# Shaping a minibinder's interface with a RidA family protein

The target is a RidA family protein from Aliidongia dinghuensis. The site studied here is a mostly helical patch on its surface, along with nearby loop and strand residues, and the binder is an 84-residue helical minibinder.

Target sequence: MTLDPALAVGGDPGHMSSRTFHARGIGRIILPHQSGELEMAKLTRIGVGPRLCEAVIHGDIIYLSGQVADKAAGQSVAAQTTDILGQIDRILADAGTDKTKIIEATIWLADISTFAEMNSVWDKWVPQGNTPSRACVEAKLARPDLTVEIRVNAAL

Starting binder sequence: DQEVLEEALPYMSPEEKEAQAEYNRAYREYMQALNSGASDEVYGRRAAERIAAHKRLYHLMKARVPQSPEGLEILRRQFRVLLQ

The predicted pose of the binder on its target:
Amino acid sequence: MTLDPALAVGGDPGHMSSRTFHARGIGRIILPHQSGELEMAKLTRIGVGPRLCEAVIHGDIIYLSGQVADKAAGQSVAAQTTDILGQIDRILADAGTDKTKIIEATIWLADISTFAEMNSVWDKWVPQGNTPSRACVEAKLARPDLTVEIRVNAAL
Amino acid sequence: DQEVLEEALPYMSPEEKEAQAEYNRAYREYMQALNSGASDEVYGRRAAERIAAHKRLYHLMKARVPQSPEGLEILRRQFRVLLQ
């Protein structure tokens, strides 16, 4: 079993290979691993629902679903951004990583003229020296009370 | 991008020039508060001023109708600067 990403070869799933997440985020995800086997790309799914997951891990990267406000739905862009970034922090921490490892962030705003308001929260949150690649665009979101959506992926 | 703003001057109305100058000032003060770790009250005030200045400038730029391909390209570059 074994997973050396450079050696995508069989061996050993039946064999005690696992990735383990803890609800409390105990640390990094550990890939156990193996031999002359082929390695199907292993996916670890977090928060599985009937239509989507909260996140999926493939290799050394975690891909989050887009986050929208929960408690702050219907509130200001700043309040919704704060709520969303807190959700992202929680999900990353549970996976054993953090915002310094974010590779890419996509931000959708219902109204692009709120760009500076969103950034007033983002700029205080984003880690100096470890800012992600970022796109920010305008899009109509799934409900009229949602004005910000943010999706990230991150290294583990 | 000072160079982009200087190239844009011939295309800007007096009102847009005034909004640009106010935005530049508000942005500098906002960045100073952010980078110095200012109190939440000071940061919030500078952020609010930047937010208002950004919205005003955005809407004035959005309303401008370029009269030439050169003017259109300069407007596109101005928006790129505004949204960085």

All structures and effects on binding described here are a model's predictions, and none was measured. Each variant was made from the best design so far and compared with it.

## Helices 2 and 3 along the target's helix

The first mutation was Y30L, in the binder's helix 2. Y30 lay against the target's S120 and D123, and hydrogen-bonded to D123 and the backbone of N119. The variant was predicted to reduce affinity sharply, and the model could not place it reliably on the target. Leucine lacks both the flat ring and the hydroxyl, and either loss may have mattered.

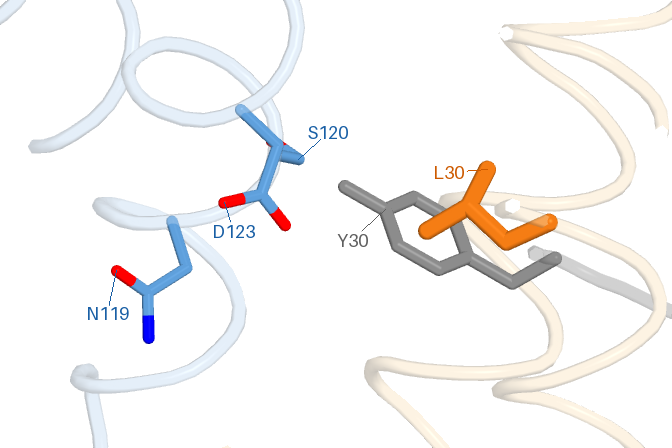
Y30L beside the target's N119, S120 and D123, with the old side chain in gray, the new one in orange and target residues in blue. Only one of the repeated predictions is pictured each time, with dashes for its possible hydrogen bonds; only those that persist from model to model count as bonds in the text.

Y43S changed a tyrosine in the binder's helix 3 that rested on the target's S120 and K124 and hydrogen-bonded to the S120 backbone. The complex was expected to form far less readily, and its arrangement became uncertain. Serine keeps a hydroxyl but is probably too short to span the same gap.

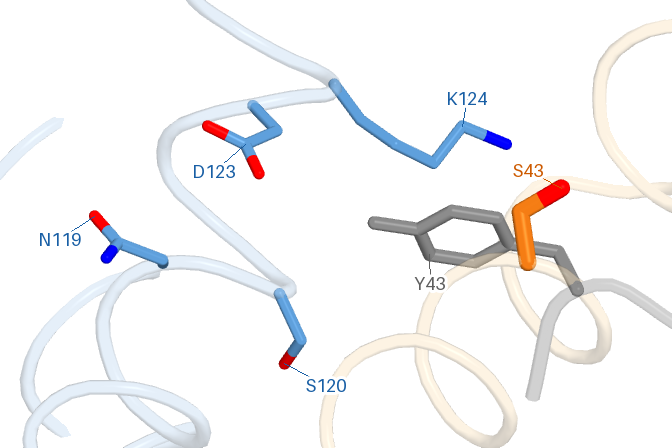
Y43S, laid onto the earlier pose, with the target's N119, S120, D123 and K124.

Back in helix 2, L34T replaced a leucine that sat against the target's D123 and K124. The prediction was strongly unfavorable, with no dependable bound structure. Even charged residues have carbon stretches that a leucine can cover, and the shorter threonine may have missed them.

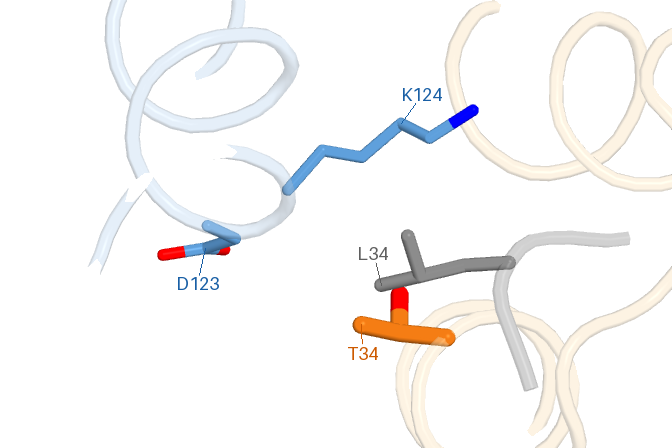
L34T next to the target's D123 and K124.

K55L altered a helix 3 lysine that leaned on S113, in a target loop. It greatly impaired predicted binding and left the binder's placement in doubt. A branched, nonpolar side chain may suit this polar spot less than a flexible lysine, though that contact hardly explains so large an effect.

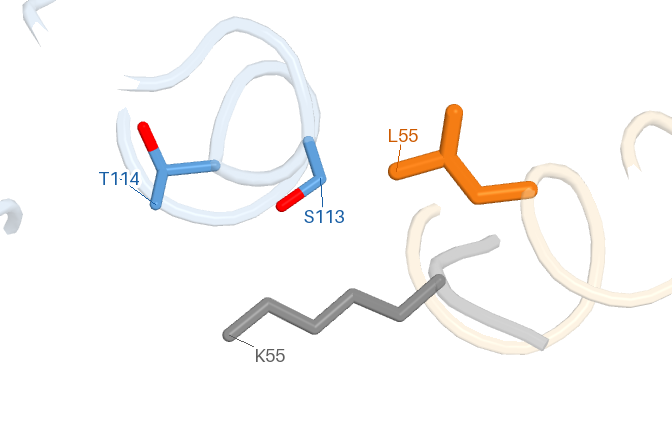
K55L, laid onto the earlier pose, near the target's S113 and T114.

With L34R, the binder's leucine over the target's D123 and K124 became a long, positive arginine. Predicted binding went far down, and no clear binding mode emerged. Arginine could in principle pair with D123, but it would also bring like charge near K124 and give up leucine's compact shape.

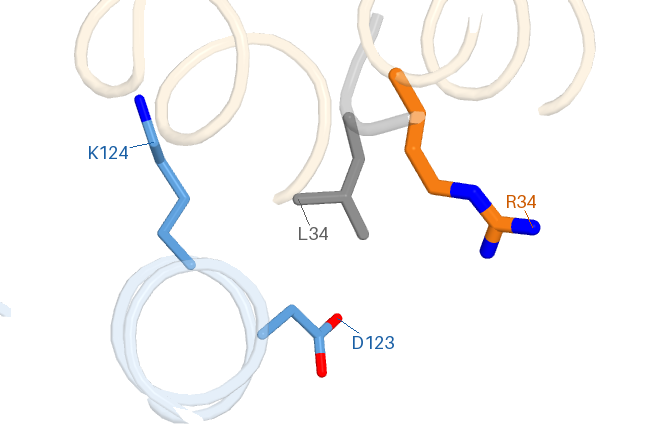
L34R, laid onto the earlier pose, with the target's D123 and K124.

L34D put a negative charge in place of the same leucine, facing the same target pair. This was computed to be a strongly affinity-reducing change, again without a trustworthy complex. Since neither charge served, the nonpolar packing of leucine probably mattered more than a possible ion pair.

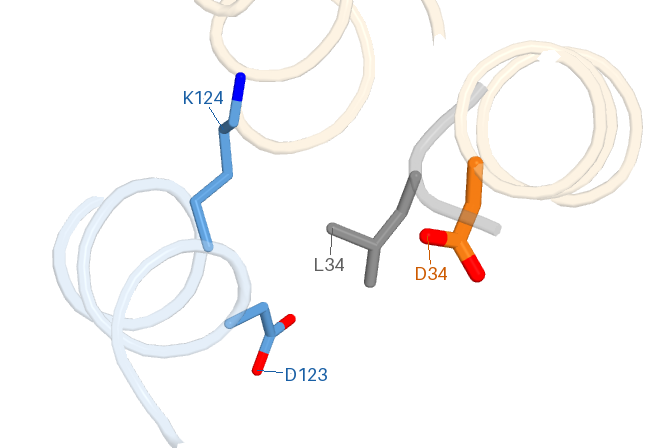
L34D, laid onto the earlier pose, with the target's D123 and K124.

Y43A trimmed the binder's tyrosine on the target's S120 and K124 to a methyl group. The complex was predicted to form much less readily, and the model did not settle on a position for the binder. As with serine, the likely cost was the loss of the ring and the distant hydrogen bond it made possible.

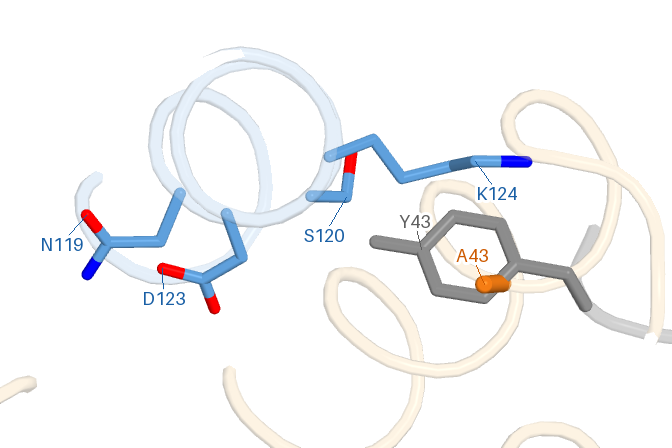
Y43A, laid onto the earlier pose, among the target's N119, S120, D123 and K124.

L34M offered a different hydrophobic side chain for the binder's contact with the target's D123 and K124. The modelled effect was highly unfavorable, and the docking was unreliable. Methionine is unbranched and more flexible than leucine, so the result suggested that shape mattered as well as hydrophobicity.

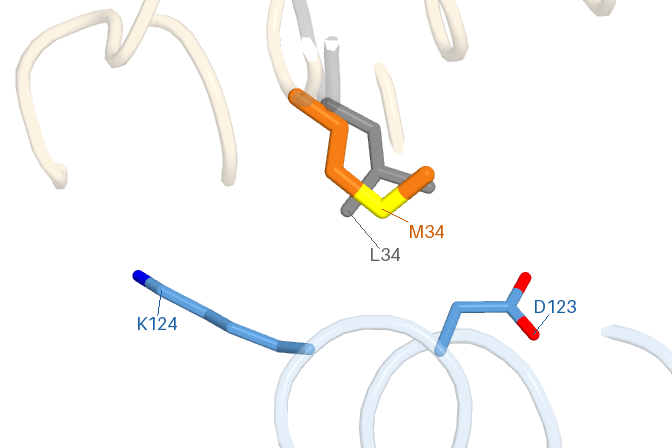
L34M beside the target's D123 and K124.

## The binder's C-terminus and the rim of the site

Q84Y changed the binder's last residue, a loop glutamine that only grazed the target's F115. It severely impaired predicted binding, and no credible complex was found. Such a slight original contact offers little explanation for the size of the drop.

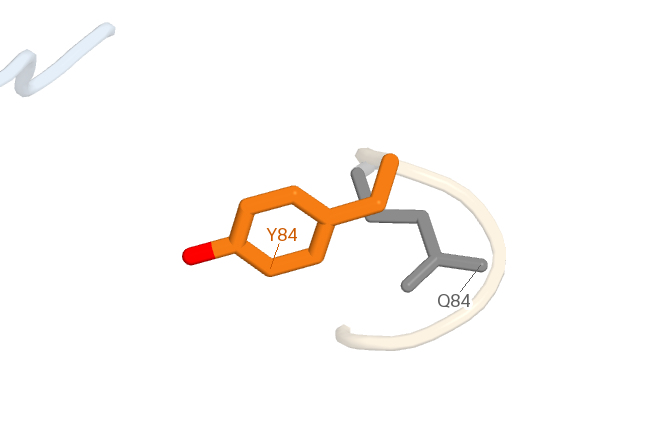
Q84Y, with no target residue close enough to be drawn.

Q84E gave that glutamine, at the fringe of the target's F115, a negative charge with little change in size. Expected binding fell steeply, and the binder's position was unresolved. With two such different replacements faring alike, the contacts pointed to no simple chemical cause.

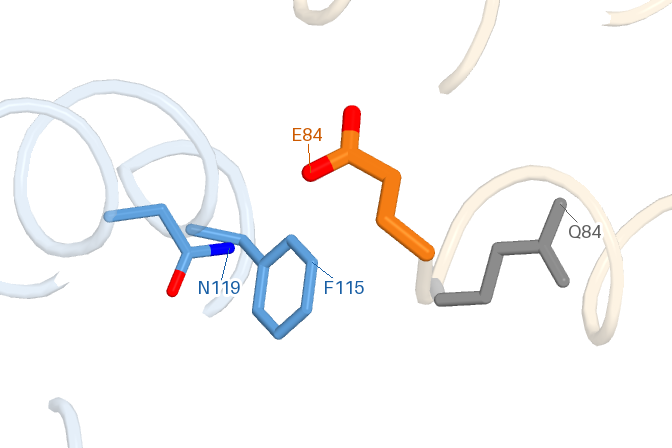
Q84E near the target's F115 and N119.

L34V shortened the binder's leucine against the target's D123 and K124 while keeping it branched and nonpolar. The variant was predicted to lower affinity greatly, with no convincing bound arrangement. Valine probably lacked the reach. Together with threonine, arginine, aspartate and methionine, it suggested a close fit to leucine itself.

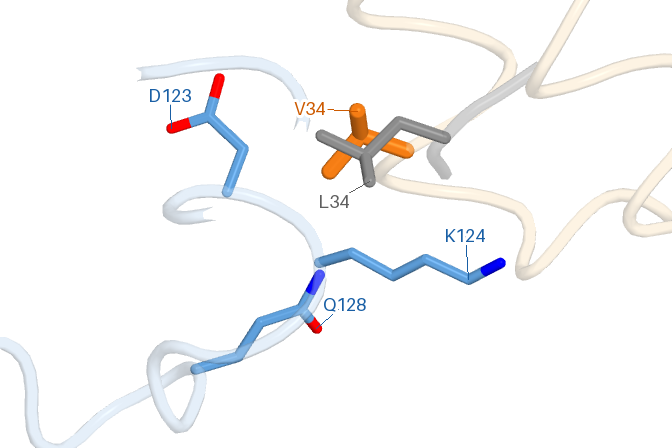
L34V with the target's D123, K124 and Q128.

H59N replaced a helix 3 histidine that just brushed the target's S113. In the model, the complex formed far less readily and its geometry was uncertain. That marginal contact does not account for the result, although asparagine's poor helix propensity might have contributed.

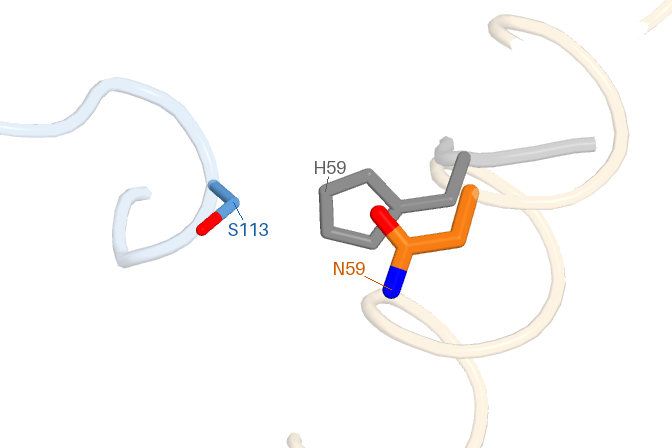
H59N near the target's S113.

## Polar contacts around the target's D123 and K124

D40S changed the helix 3 aspartate that formed a salt bridge with the target's K124. The computed outcome was very unfavorable, and the binder could not be placed with confidence. Neutral serine cannot make that bridge, which may have held K124 where the binder's L34 and Y43 met it.

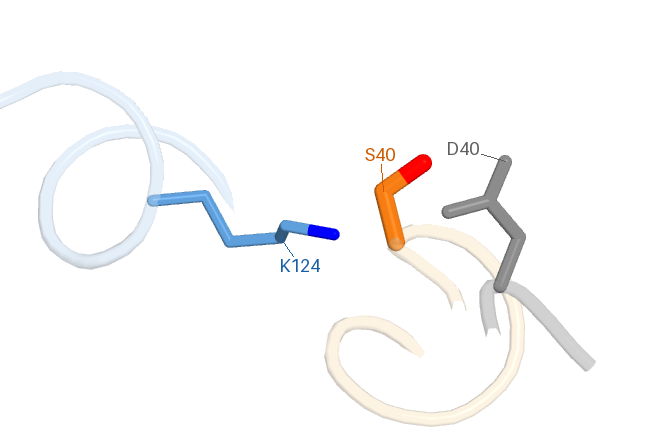
D40S, laid onto the earlier pose, with the target's K124.

Y30K put lysine in place of the binder's tyrosine at the target's N119, S120 and D123. It badly impaired predicted binding and yielded no reliable structure of the pair. Lysine might pair with D123, but a flexible amine seemed a poor substitute for a hydroxyl held on a rigid ring.

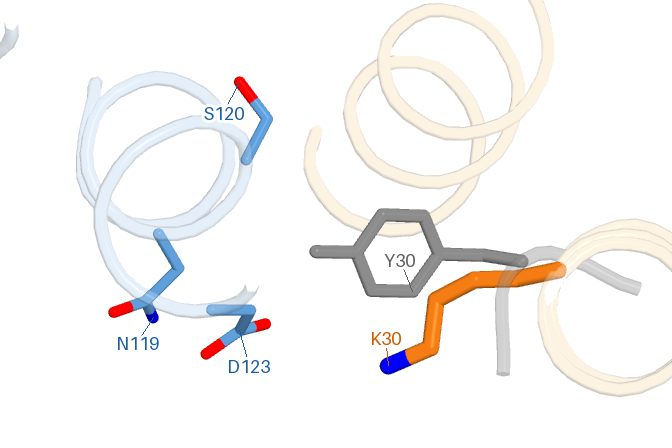
Y30K, laid onto the earlier pose, with the target's N119, S120 and D123.

Y30F removed only the hydroxyl from that tyrosine, the group that hydrogen-bonded to the target's D123 and N119 backbone. Predicted binding went down sharply, and the bound state was again doubtful. Because the ring remained, this was the clearest sign that the hydroxyl mattered, in keeping with the leucine and lysine results.

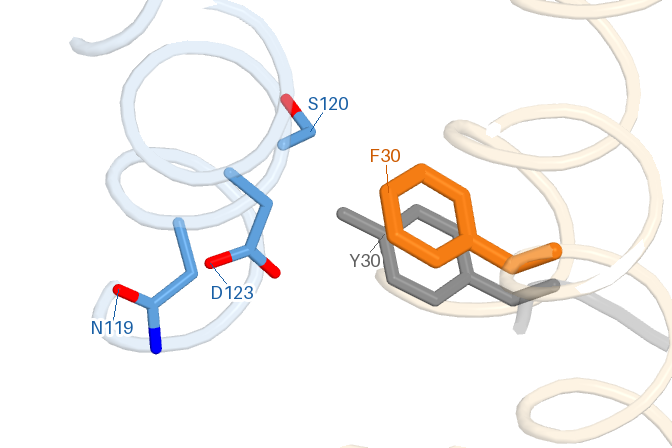
Y30F beside the target's N119, S120 and D123.

## Helix 3 facing the target's F115 and A116

The starting binder was still the best design so far when H54Y was tried. H54, in helix 3, lay against the target's F115 and A116. The variant was predicted to be affinity-reducing, though less severely than the earlier ones. Y54 kept those contacts and also reached S113, but gained no hydrogen bond to the target. Its hydroxyl may have been crowded or left without a partner.

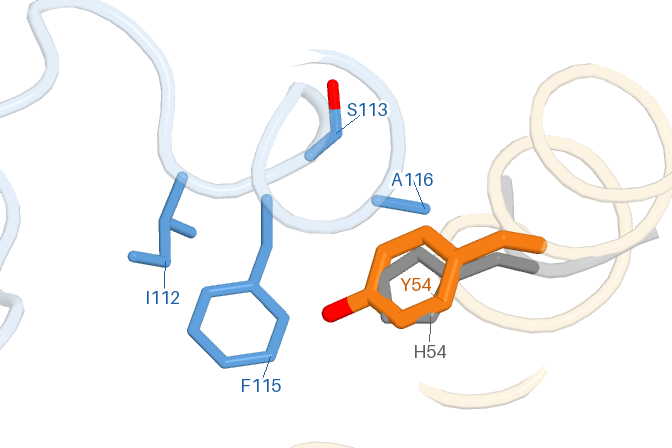
H54Y with the target's I112, S113, F115 and A116.

H54F replaced the same histidine on the target's F115 and A116 with phenylalanine. The complex was expected to form more readily, and this variant became the best design so far. F54 touched S113, F115 and A116, just as tyrosine had, while elsewhere the binder's Y43 lost its packing against S120. A nonpolar ring probably suited F115 and A116 better than histidine did. The contrast with tyrosine pointed to the hydroxyl as a liability here, although the binder seemed to need one at position 30.

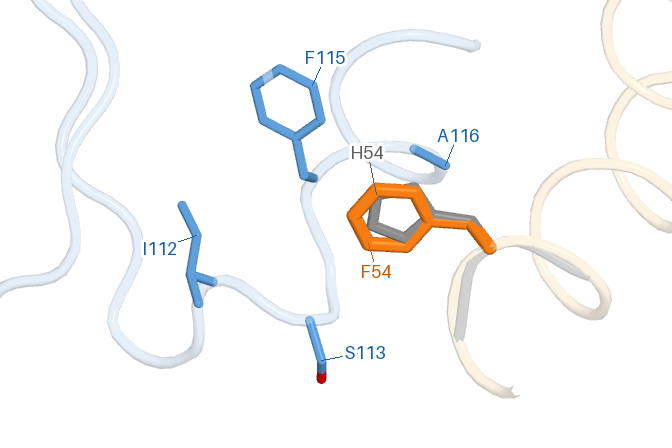
H54F, with the old binder laid onto the new pose, beside the target's I112, S113, F115 and A116.

R50Q was made on top of H54F, one helical turn away, and replaced an arginine that formed a salt bridge with the target's D123. The prediction was favorable, and the double mutant became the best design so far. Q50 gave up the bridge and only skimmed A116, while the binder's Y43 regained its packing against S120. The smaller side chain may have let helix 3 settle more closely. D123 also kept its hydrogen bond with the binder's Y30, which perhaps made the bridge dispensable.

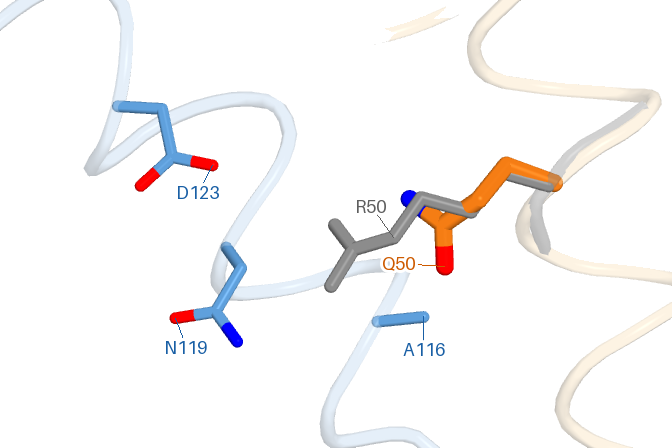
R50Q with the target's A116, N119 and D123.

## Helix 1

L9R was added to H54F+R50Q, changing a helix 1 leucine that had no persistent contact with the target. It left predicted binding about where it was and was not carried forward. R9 made no lasting contact either, which probably explains why such a large chemical change mattered so little.

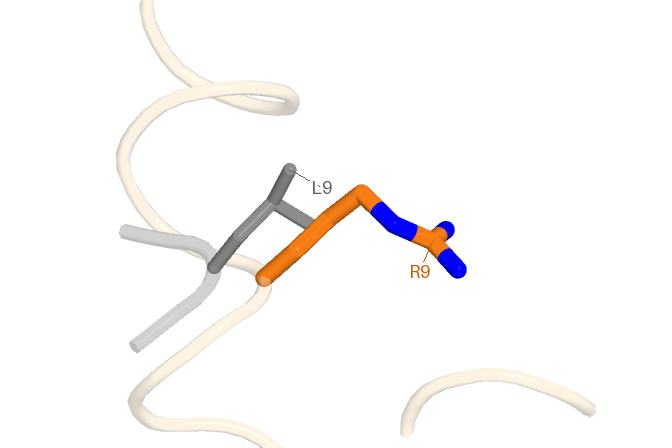
L9R, with no target residue near enough to be shown.

## What this target wants from a binder

The best design overall was H54F+R50Q. Its predicted binding was far better than that of the starting binder, and its interface was modelled with confidence.

Final binder sequence: DQEVLEEALPYMSPEEKEAQAEYNRAYREYMQALNSGASDEVYGRRAAEQIAAFKRLYHLMKARVPQSPEGLEILRRQFRVLLQ

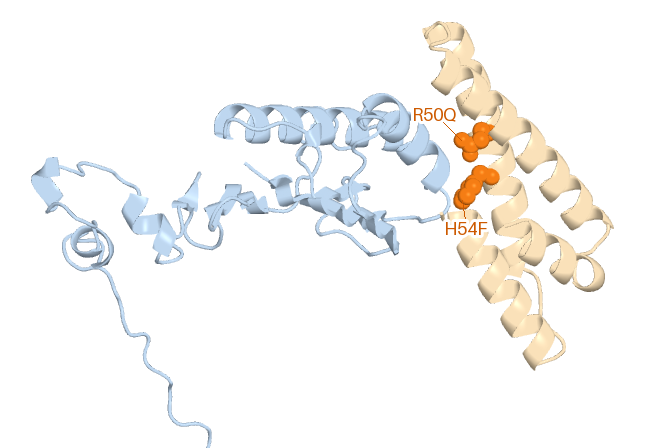
The whole final complex, with the target in pale blue, the binder in pale orange and the side chains that differ from the start as orange spheres.

Around the target's N119, S120, D123 and K124, the predictions favor a specific set of binder side chains. They call for tyrosine at 30, with its hydroxyl bonding to D123 and the N119 backbone, and tyrosine at 43, long enough to cover K124 and bond to the S120 backbone. They also favor leucine at 34 for its fit against D123 and K124, and aspartate at 40 to pair with K124.

Toward the target's F115 and A116, the predictions favor a nonpolar aromatic ring at binder position 54, with neutral glutamine over arginine at 50 once that ring is in place. The binder's K55, against S113, is best kept. Its I51 on A116 and E117, Y58 on I112 and S113, and L83 on F115 complete the modelled interface, but were never varied.

The predictions argue against dropping the hydroxyl at binder position 30, adding one at 54, shrinking Y43, neutralizing D40 or replacing L34, even with a similar hydrophobic residue. They also counsel caution at H59 and Q84, where light contact did not mean freedom to mutate. Salt bridges need judging individually, since the modelled binder depended on the one to the target's K124 and did better without the one to D123.